User: How does a nanobody grip a surface crowded with charges of both signs, where water competes for every polar group and nonpolar footholds are scattered? The target is a cupin type-2 domain-containing protein from a Berkelbacteria bacterium.

Target: MAKKKKDDRNGNHYYFGELGENPHGISYVRATTDQKLDVEPRHYSKTGYKYFLVLEGALEIEVGGQSISVDSSRVLMVEPGEVHRVTRMVESPCTFIVCGTIKDSTGADKVILHS

Starting nanobody: QVQLVESGGGPVEAGGSLRLSCAASGRTDRINRMAWFRQAPGKEREFLSVLDWDDGSTSIADSVKGRFTMSRDPAKITVYLQMNGLKPEDTAVYYCAALLYLFPGGYRGPQFYQDWGQGTQVTVSS

Folding the sequences together gives this model.
């Protein structure tokens, strides 16, 4: 049975399980606005890799202080320790999948950088 | 920045009740989740409850389920923690926190919360 949780505060939609009940580290997102993208903090994973797979549209993602545009022509891999955040949609609407390589149901592998 | 002010703490007898309040101000349009944590002396901050600001739904930690209830007044941008059946082991500083950006799975850890109140002391005498 598929579980879906919409995260209206980020302007995104999640189609796999409730947020916080996503044990497989896979999120499906369809973003139609960049509202509140300015609140995503810079962060990194201590041990896990993260992949961004864009199905439609394009994202701008800051990795290691450099901006990278990601669309359906490529996959972005973020290595452990690489500070990153999504900064905006380059093309809207944007549909993408975020995959982590470890089960991090509590978020213990994430380090949030607070300004 | 969201500013958070807790109130309602104080001394209470075992078996008693208290209601804590946390009023939010500032960039409250950015709030995604509001949560309560507590910290007993010598211990790490313990997650107690979280409220989804969009639909008002809550999740309560197993350790206090059945005794503590979280609620809100959206017009006052205020959340509450109703604490019943208080025990001496509930003695702690109670903190309100605001989560502005929700990472998947990221509501139980204090590291995910961007803004915190100064805390209110709850002391339960036996």
């Amino acid at each position: 049975m598929a579980k879906k949780k919409k995260d209206d505060r980020n302007g995104n939609h999640y189609y796999f399980g409730e947020l916080g009940e996503n044990p497989h580290g896979i999120s499906y997102v369809r973003a139609t606005t960049d509202q509140k993208l300015d609140v995503e903090p810079r962060h990194y994973s201590k041990t896990g890799y993260k992949y961004f797979l864009v199905l439609e549209g394009a994202l701008e993602i800051e990795v290691g202080g450099q901006s990278i545009s990601v669309d359906s022509s490529r996959v972005l891999m973020v290595e452990p320790g690489e500070v990153h955040r999504v900064t905006r949609m380059v093309e809207s609407p944007c549909t993408f999948i975020v995959c982590g390589t470890i089960k991090d149901s509590t978020g213990a592998d994430k380090v949030i950088l607070h300004s | 920045q969201v500013q958070l002010v807790e109130s309602g703490g104080g001394p209470v007898e075992a078996g008693g009740s208290l209601r804590l309040s946390c009023a939010a101000s500032g960039r409250t349009d950015r709030i995604n989740r509001m949560a309560w944590f507590r910290q007993a002396p010598g211990k790490e901050r313990e997650f107690l409850s979280v409220l989804d600001w969009d639909d008002g739904s809550t999740s309560i930690a197993d350790s206090v389920k059945g005794r503590f209830t979280m609620s809100r007044d959206p017009a006052k941008i205020t959340v509450y923690l109703q604490m019943n059946g208080l025990k001496p082991e509930d003695t702690a500083v109670y903190y309100c926190a605001a989560l502005l950006y929700l990472f998947p799975g990221g509501y139980r850890g204090p590291q995910f919360y961007q803004d915190w109140g100064q805390g209110t002391q709850v002391t339960v005498s036996s």

Reply: It has to match those charges while burying what nonpolar surface it can. Here the binder's CDR1 Arg27 and Arg30 start out paired with target Asp38, while CDR3 lies against target Val39, Pro41 and Ile112. Numbering is sequential along each chain. All structures and binding effects are computed, and none is measured. Each mutant is compared with the parent, the best design so far.

User: Would F112L outcompete the starting design?

Reply: No, it is predicted to lose. In CDR3, Phe112 rests against target Gly107, Lys110 and Ile112, whereas the leucine mutant has no reliable pose. A smaller, branched side chain probably covers that patch less well.

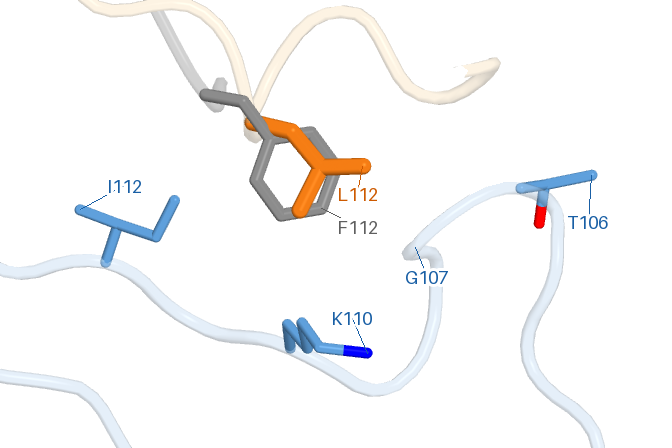
F112L near target Gly107, Lys110 and Ile112, with the old side chain gray, the new one orange and target residues blue. The close-ups each come from a single predicted structure, whose polar contacts are dashed; some don't hold up in repeat predictions, and the text doesn't count them.

User: Is L99Q/G105S/Y113F favourable or unfavourable?

Reply: Strongly favourable in the prediction, so it becomes the parent. These CDR3 positions hardly engage the target: 99 has no stable contact either way, 113 stops grazing target His114, and 105 now brushes target Glu21. The binder shifts, however. Its Leu102 reaches target Asp8, and its Tyr107 meets target Ser105 and hydrogen-bonds to the target's Asp104 backbone, while its Phe103 leaves target His43 and Lys110. The loop may settle differently, but no single change can be credited.

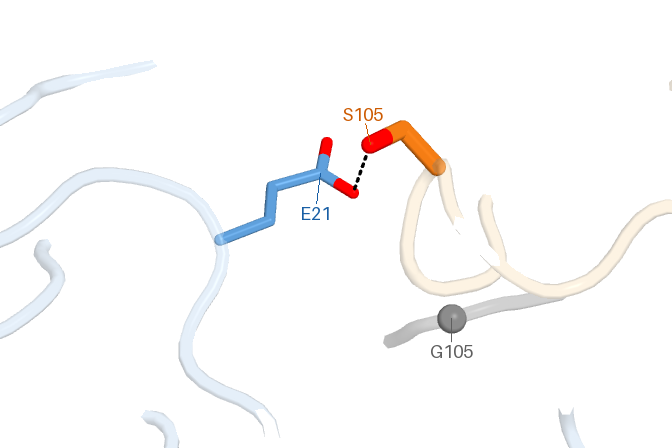
G105S beside target Glu21, with the old binder laid onto the new pose.

User: Does R33W/F103S/Y107S sacrifice binding strength?

Reply: Yes, a great deal of predicted strength. Position 33 in CDR1 makes no lasting contact either way. Ser103 hydrogen-bonds to target Glu40 but gives up phenylalanine's packing on target Pro41 and Ile112. Ser107 only skims target Gly107, where tyrosine covered that whole loop. The pose moves, and new contacts elsewhere apparently cannot replace the rings.

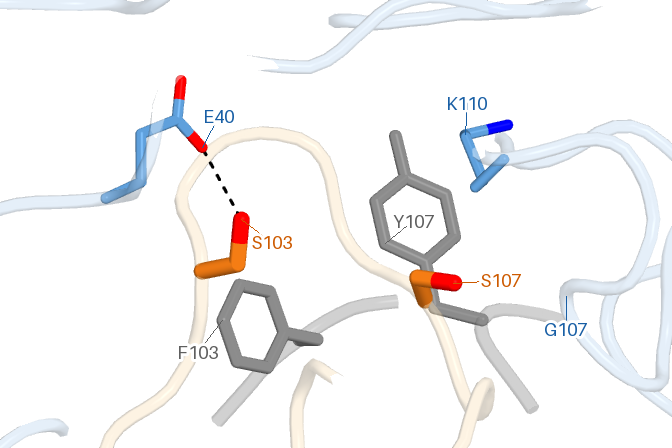
Y107S and F103S with target Glu40, Gly107 and Lys110, the old binder laid onto the new pose.

User: Would G106R beat the parent?

Reply: No, it is expected to lose badly. The binder's Gly106 lightly touches target Ser105 and Thr106, and arginine leaves the pose uncertain. CDR3 may need glycine's small size or backbone freedom here.

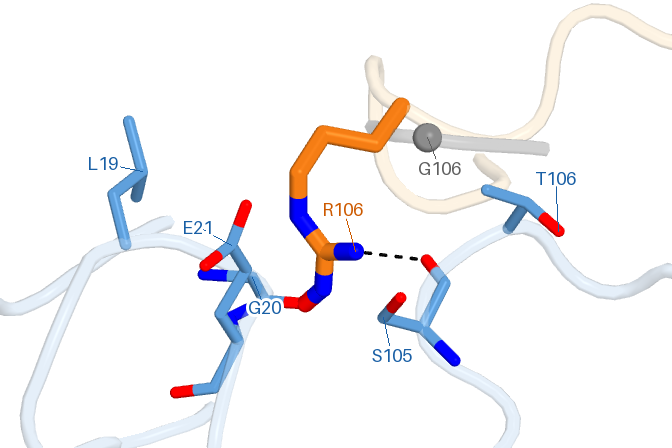
G106R near target Glu21, Ser105 and Thr106.

User: Which way does P104A go?

Reply: It is modelled as very unfavourable. The binder's Pro104 has no consistent contact in this parent, yet alanine yields no dependable pose. Contacts don't explain this; perhaps proline's ring holds CDR3 in shape.

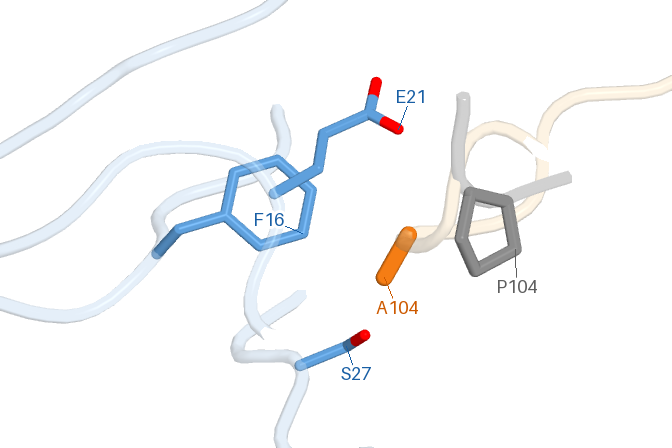
P104A laid onto the parent's pose, with target Phe16, Glu21 and Ser27.

User: Does Y101R/S105N/G106P cost binding strength?

Reply: Yes, the predicted cost is large, and no clear pose emerges. The binder's Tyr101 lies across target Val39, Glu40 and Pro41 and hydrogen-bonds to that glutamate, while its Ser105 and Gly106 make only glancing contact. Losing the ring or stiffening the loop could each be responsible.

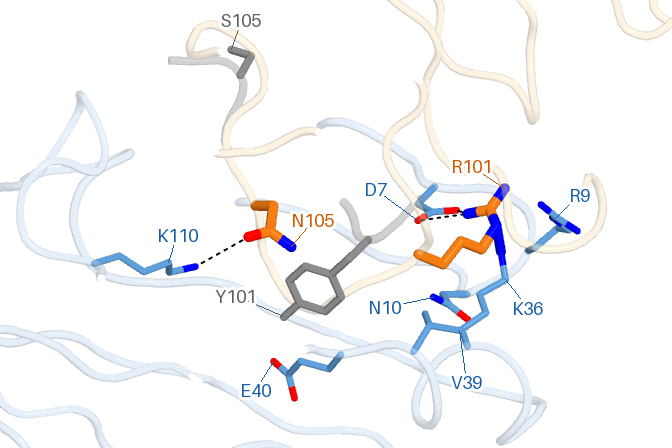
Y101R and S105N with target residues including Val39, Glu40 and Lys110.

User: Would D54E outcompete the parent?

Reply: Yes, it plausibly would, and this predicted gain makes it the new parent. In CDR2, Asp54 scarcely reaches target Lys6. Glu54 forms a salt bridge with it and a hydrogen bond to the target's Asp7 backbone. The extra methylene seems to supply enough reach to outweigh like charges nearby: Glu54 sits close to target Asp7, and binder Arg33 to target Lys6.

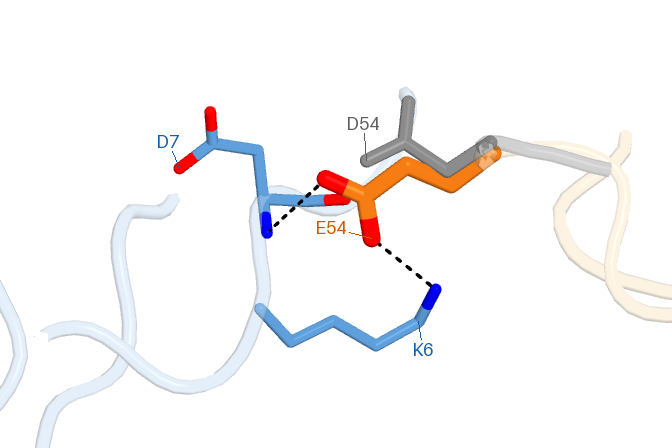
D54E beside target Lys6 and Asp7.

User: Is D29S/E54L/Y101F favourable or unfavourable?

Reply: Very unfavourable, by prediction. Leu54 cannot keep the salt bridge or hydrogen bond, and in CDR1, Ser29 loses a backbone hydrogen bond to target Arg9. Phe101 still covers target Val39, Glu40 and Pro41, adding Asp38. The pose shifts, and binder Asn32 releases target Asp8 and Arg9, so the polar losses look the likelier cause.

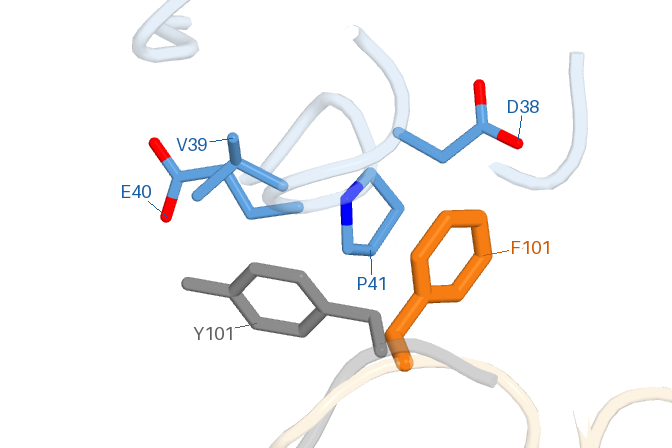
Y101F against target Asp38, Val39, Glu40 and Pro41.

User: Does R30Y/N32H/G106N give up binding strength?

Reply: Yes, the computed loss is severe, with no trustworthy pose. The binder's Arg30 pairs with target Asp38 and leans on target Gln35, and its Asn32 hydrogen-bonds to the target's Arg9 backbone. Tyrosine lacks the charge, histidine alters the geometry, and binder Gly106 goes too, so the blame cannot be divided.

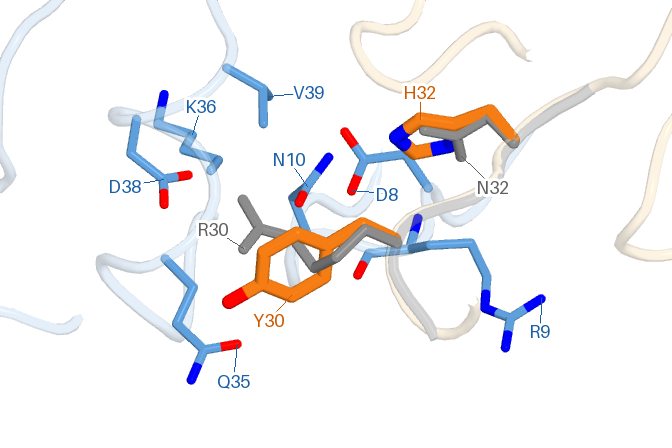
R30Y and N32H laid onto the parent's pose, near target Arg9, Gln35 and Asp38.

User: Would Y101R/G106A/F112Y win against the parent?

Reply: No, it is predicted to fall far behind, without a settled pose. It removes the ring on target Val39 and Pro41, adds a methyl at the CDR3 glycine, and puts a hydroxyl on the ring facing target Ile112. Any of these could matter.

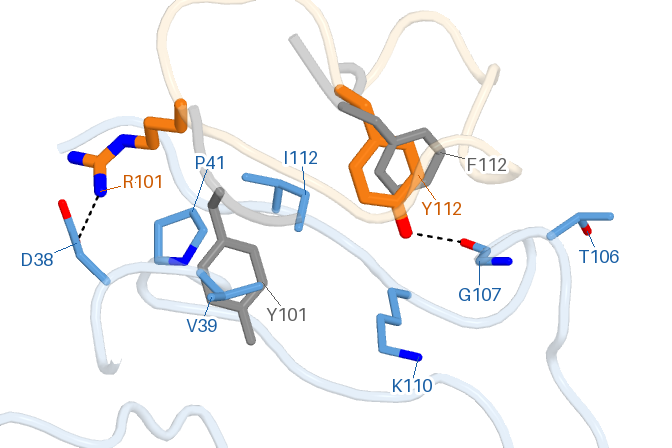
F112Y and Y101R with target Val39, Pro41, Lys110 and Ile112.

User: Is L102Y favourable or unfavourable?

Reply: Markedly unfavourable in the prediction. Tyrosine keeps this CDR3 leucine's contacts with target Lys6, Asp8 and Tyr14, and adds a hydrogen bond to target Glu18, though binder Asn32 loses touch with target Asp8. The contacts hardly explain so large a drop; the bulkier ring may disturb its neighbours.

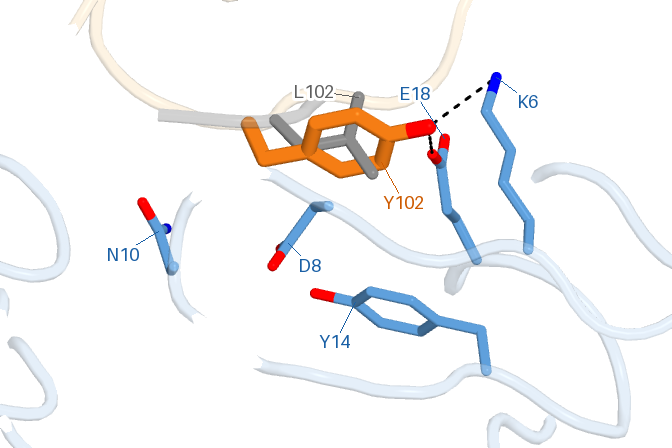
L102Y among target Lys6, Asp8, Tyr14 and Glu18.

User: Does R33L/Y101H/S105G sacrifice binding strength?

Reply: Yes, predicted strength falls sharply and the pose is unresolved. Removing binder Arg33 should ease repulsion from target Lys6, but histidine offers target Val39 and Pro41 a smaller, more polar ring. Glycine may also loosen CDR3 where its Ser105 now makes a backbone hydrogen bond to target Glu21.

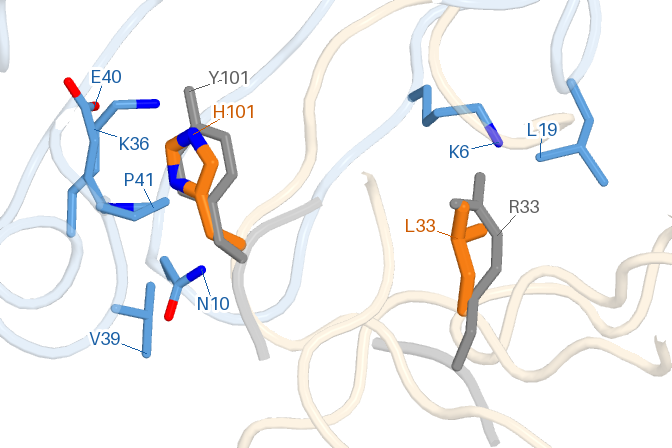
Y101H and R33L with target Lys6, Val39, Glu40 and Pro41.

User: Would N32F outcompete the parent?

Reply: No, it is expected to lose by a wide margin. Phenylalanine still touches target Asp8 but loses asparagine's packing and hydrogen bond with target Arg9. Binder Glu54 also lets go of target Lys6 and Asp7, suggesting that the small amide helps seat both CDR1 and CDR2.

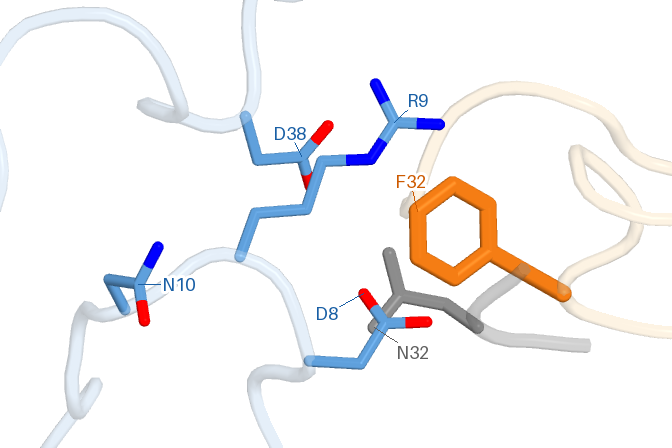
N32F near target Asp8, Arg9 and Asn10.

User: Which way does E54D/P104D/F113Y go?

Reply: It is computed to be highly unfavourable, with no convincing pose. It shortens the acid that reaches target Lys6 and restores tyrosine at a position without stable contact. Binder Pro104 now rests on target Gly20 and Glu21, so aspartate there could both relax the loop and repel that glutamate.

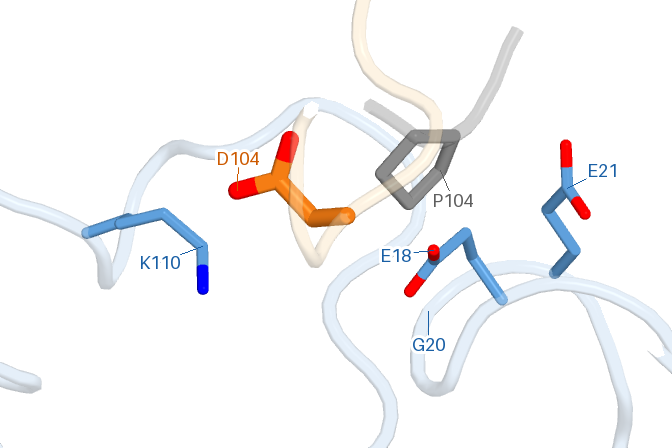
P104D laid onto the parent's pose, near target Glu18, Gly20 and Glu21.

User: Does F103E cost binding strength?

Reply: Yes, heavily, according to the prediction, and no firm pose remains. The binder's Phe103 sits on target Pro41 and Ile112. Those nonpolar partners presumably cannot repay a carboxylate for shedding its water.

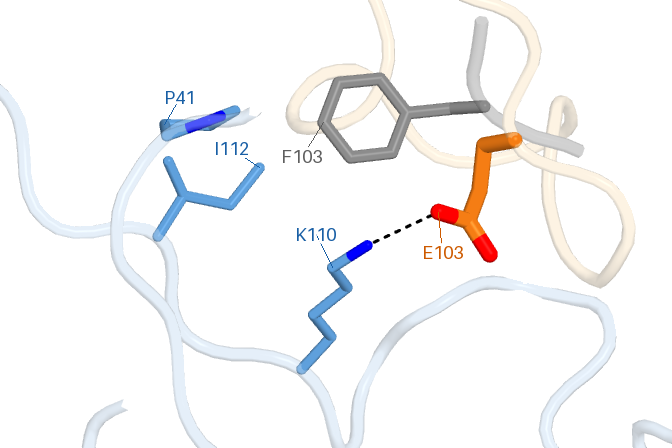
F103E near target Pro41, Lys110 and Ile112.

User: Would T28S/I31L/D52H beat the parent?

Reply: No, it is modelled as far weaker. In CDR1, position 28 stops brushing target Arg9, and position 31 loses its backbone hydrogen bond to it. In CDR2, histidine forfeits Asp52's salt bridge to target Lys6, and Glu54 loses its hydrogen bond to target Asp7. The polar network seems to fray as a whole.

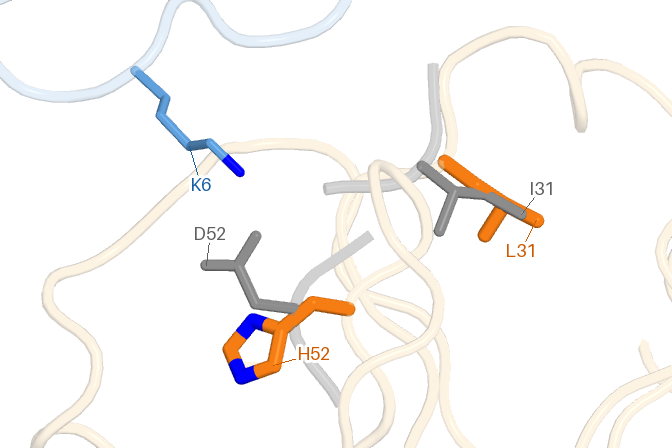
D52H and I31L with target Lys6.

User: Is R30Q/R33I/F112M favourable or unfavourable?

Reply: Strongly unfavourable, as predicted. Binder Gln30 lacks arginine's salt bridge to target Asp38, and Met112 keeps target Gly107 and Lys110 but misses target Ile112. Binder Ile33 removes the repulsion from target Lys6 and grazes target Leu19. The pose slides, bringing CDR2 against that leucine and pulling binder Leu102 off target Lys6 and Tyr14, apparently a poor exchange.

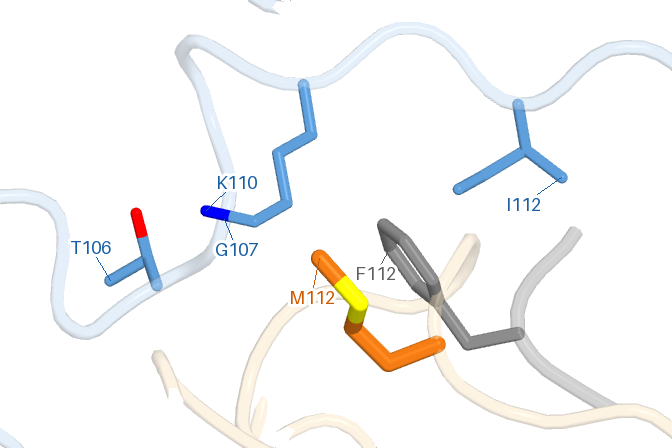
F112M near target Gly107, Lys110 and Ile112.

User: Which design comes out best, and what does this target want?

Reply: The best carries D54E/L99Q/G105S/Y113F. It is predicted to bind far better than the start, though its modelled interface is only moderately certain.

Final nanobody: QVQLVESGGGPVEAGGSLRLSCAASGRTDRINRMAWFRQAPGKEREFLSVLDWEDGSTSIADSVKGRFTMSRDPAKITVYLQMNGLKPEDTAVYYCAAQLYLFPSGYRGPQFFQDWGQGTQVTVSS

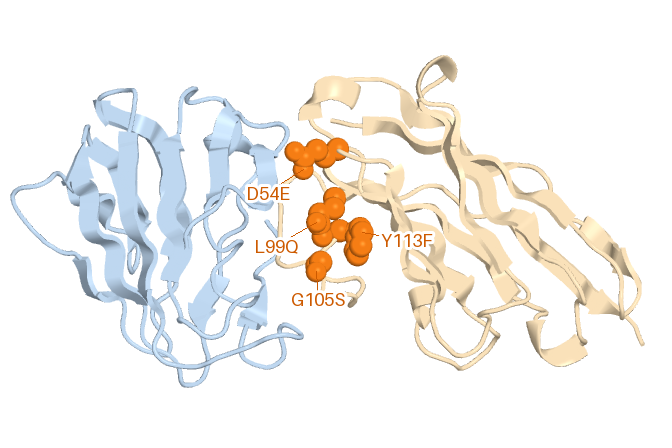
The final complex, with the target pale blue, the binder pale orange and side chains that differ from the start as orange spheres.

The predictions favor a polar grip from CDR1 and CDR2 beside nonpolar packing from CDR3. The binder's position 54 wants an acid long enough to reach target Lys6, and position 32 a small amide for the target's Arg9 backbone. Binder Asp52 and Arg30 pair with target Lys6 and Asp38, although neither is tested alone.

In CDR3, the predictions favor phenylalanine at 103 and 112 against target Pro41 and Ile112, leucine at 102, and Pro104 and Gly106, probably for loop shape. The tyrosines at 101 and 107, and the trio of Gln99, Ser105 and Phe113, are supported only by combined changes. Avoid charge at 103, bulky rings at 32 and 102, and trading a good fit for an extra hydrogen bond.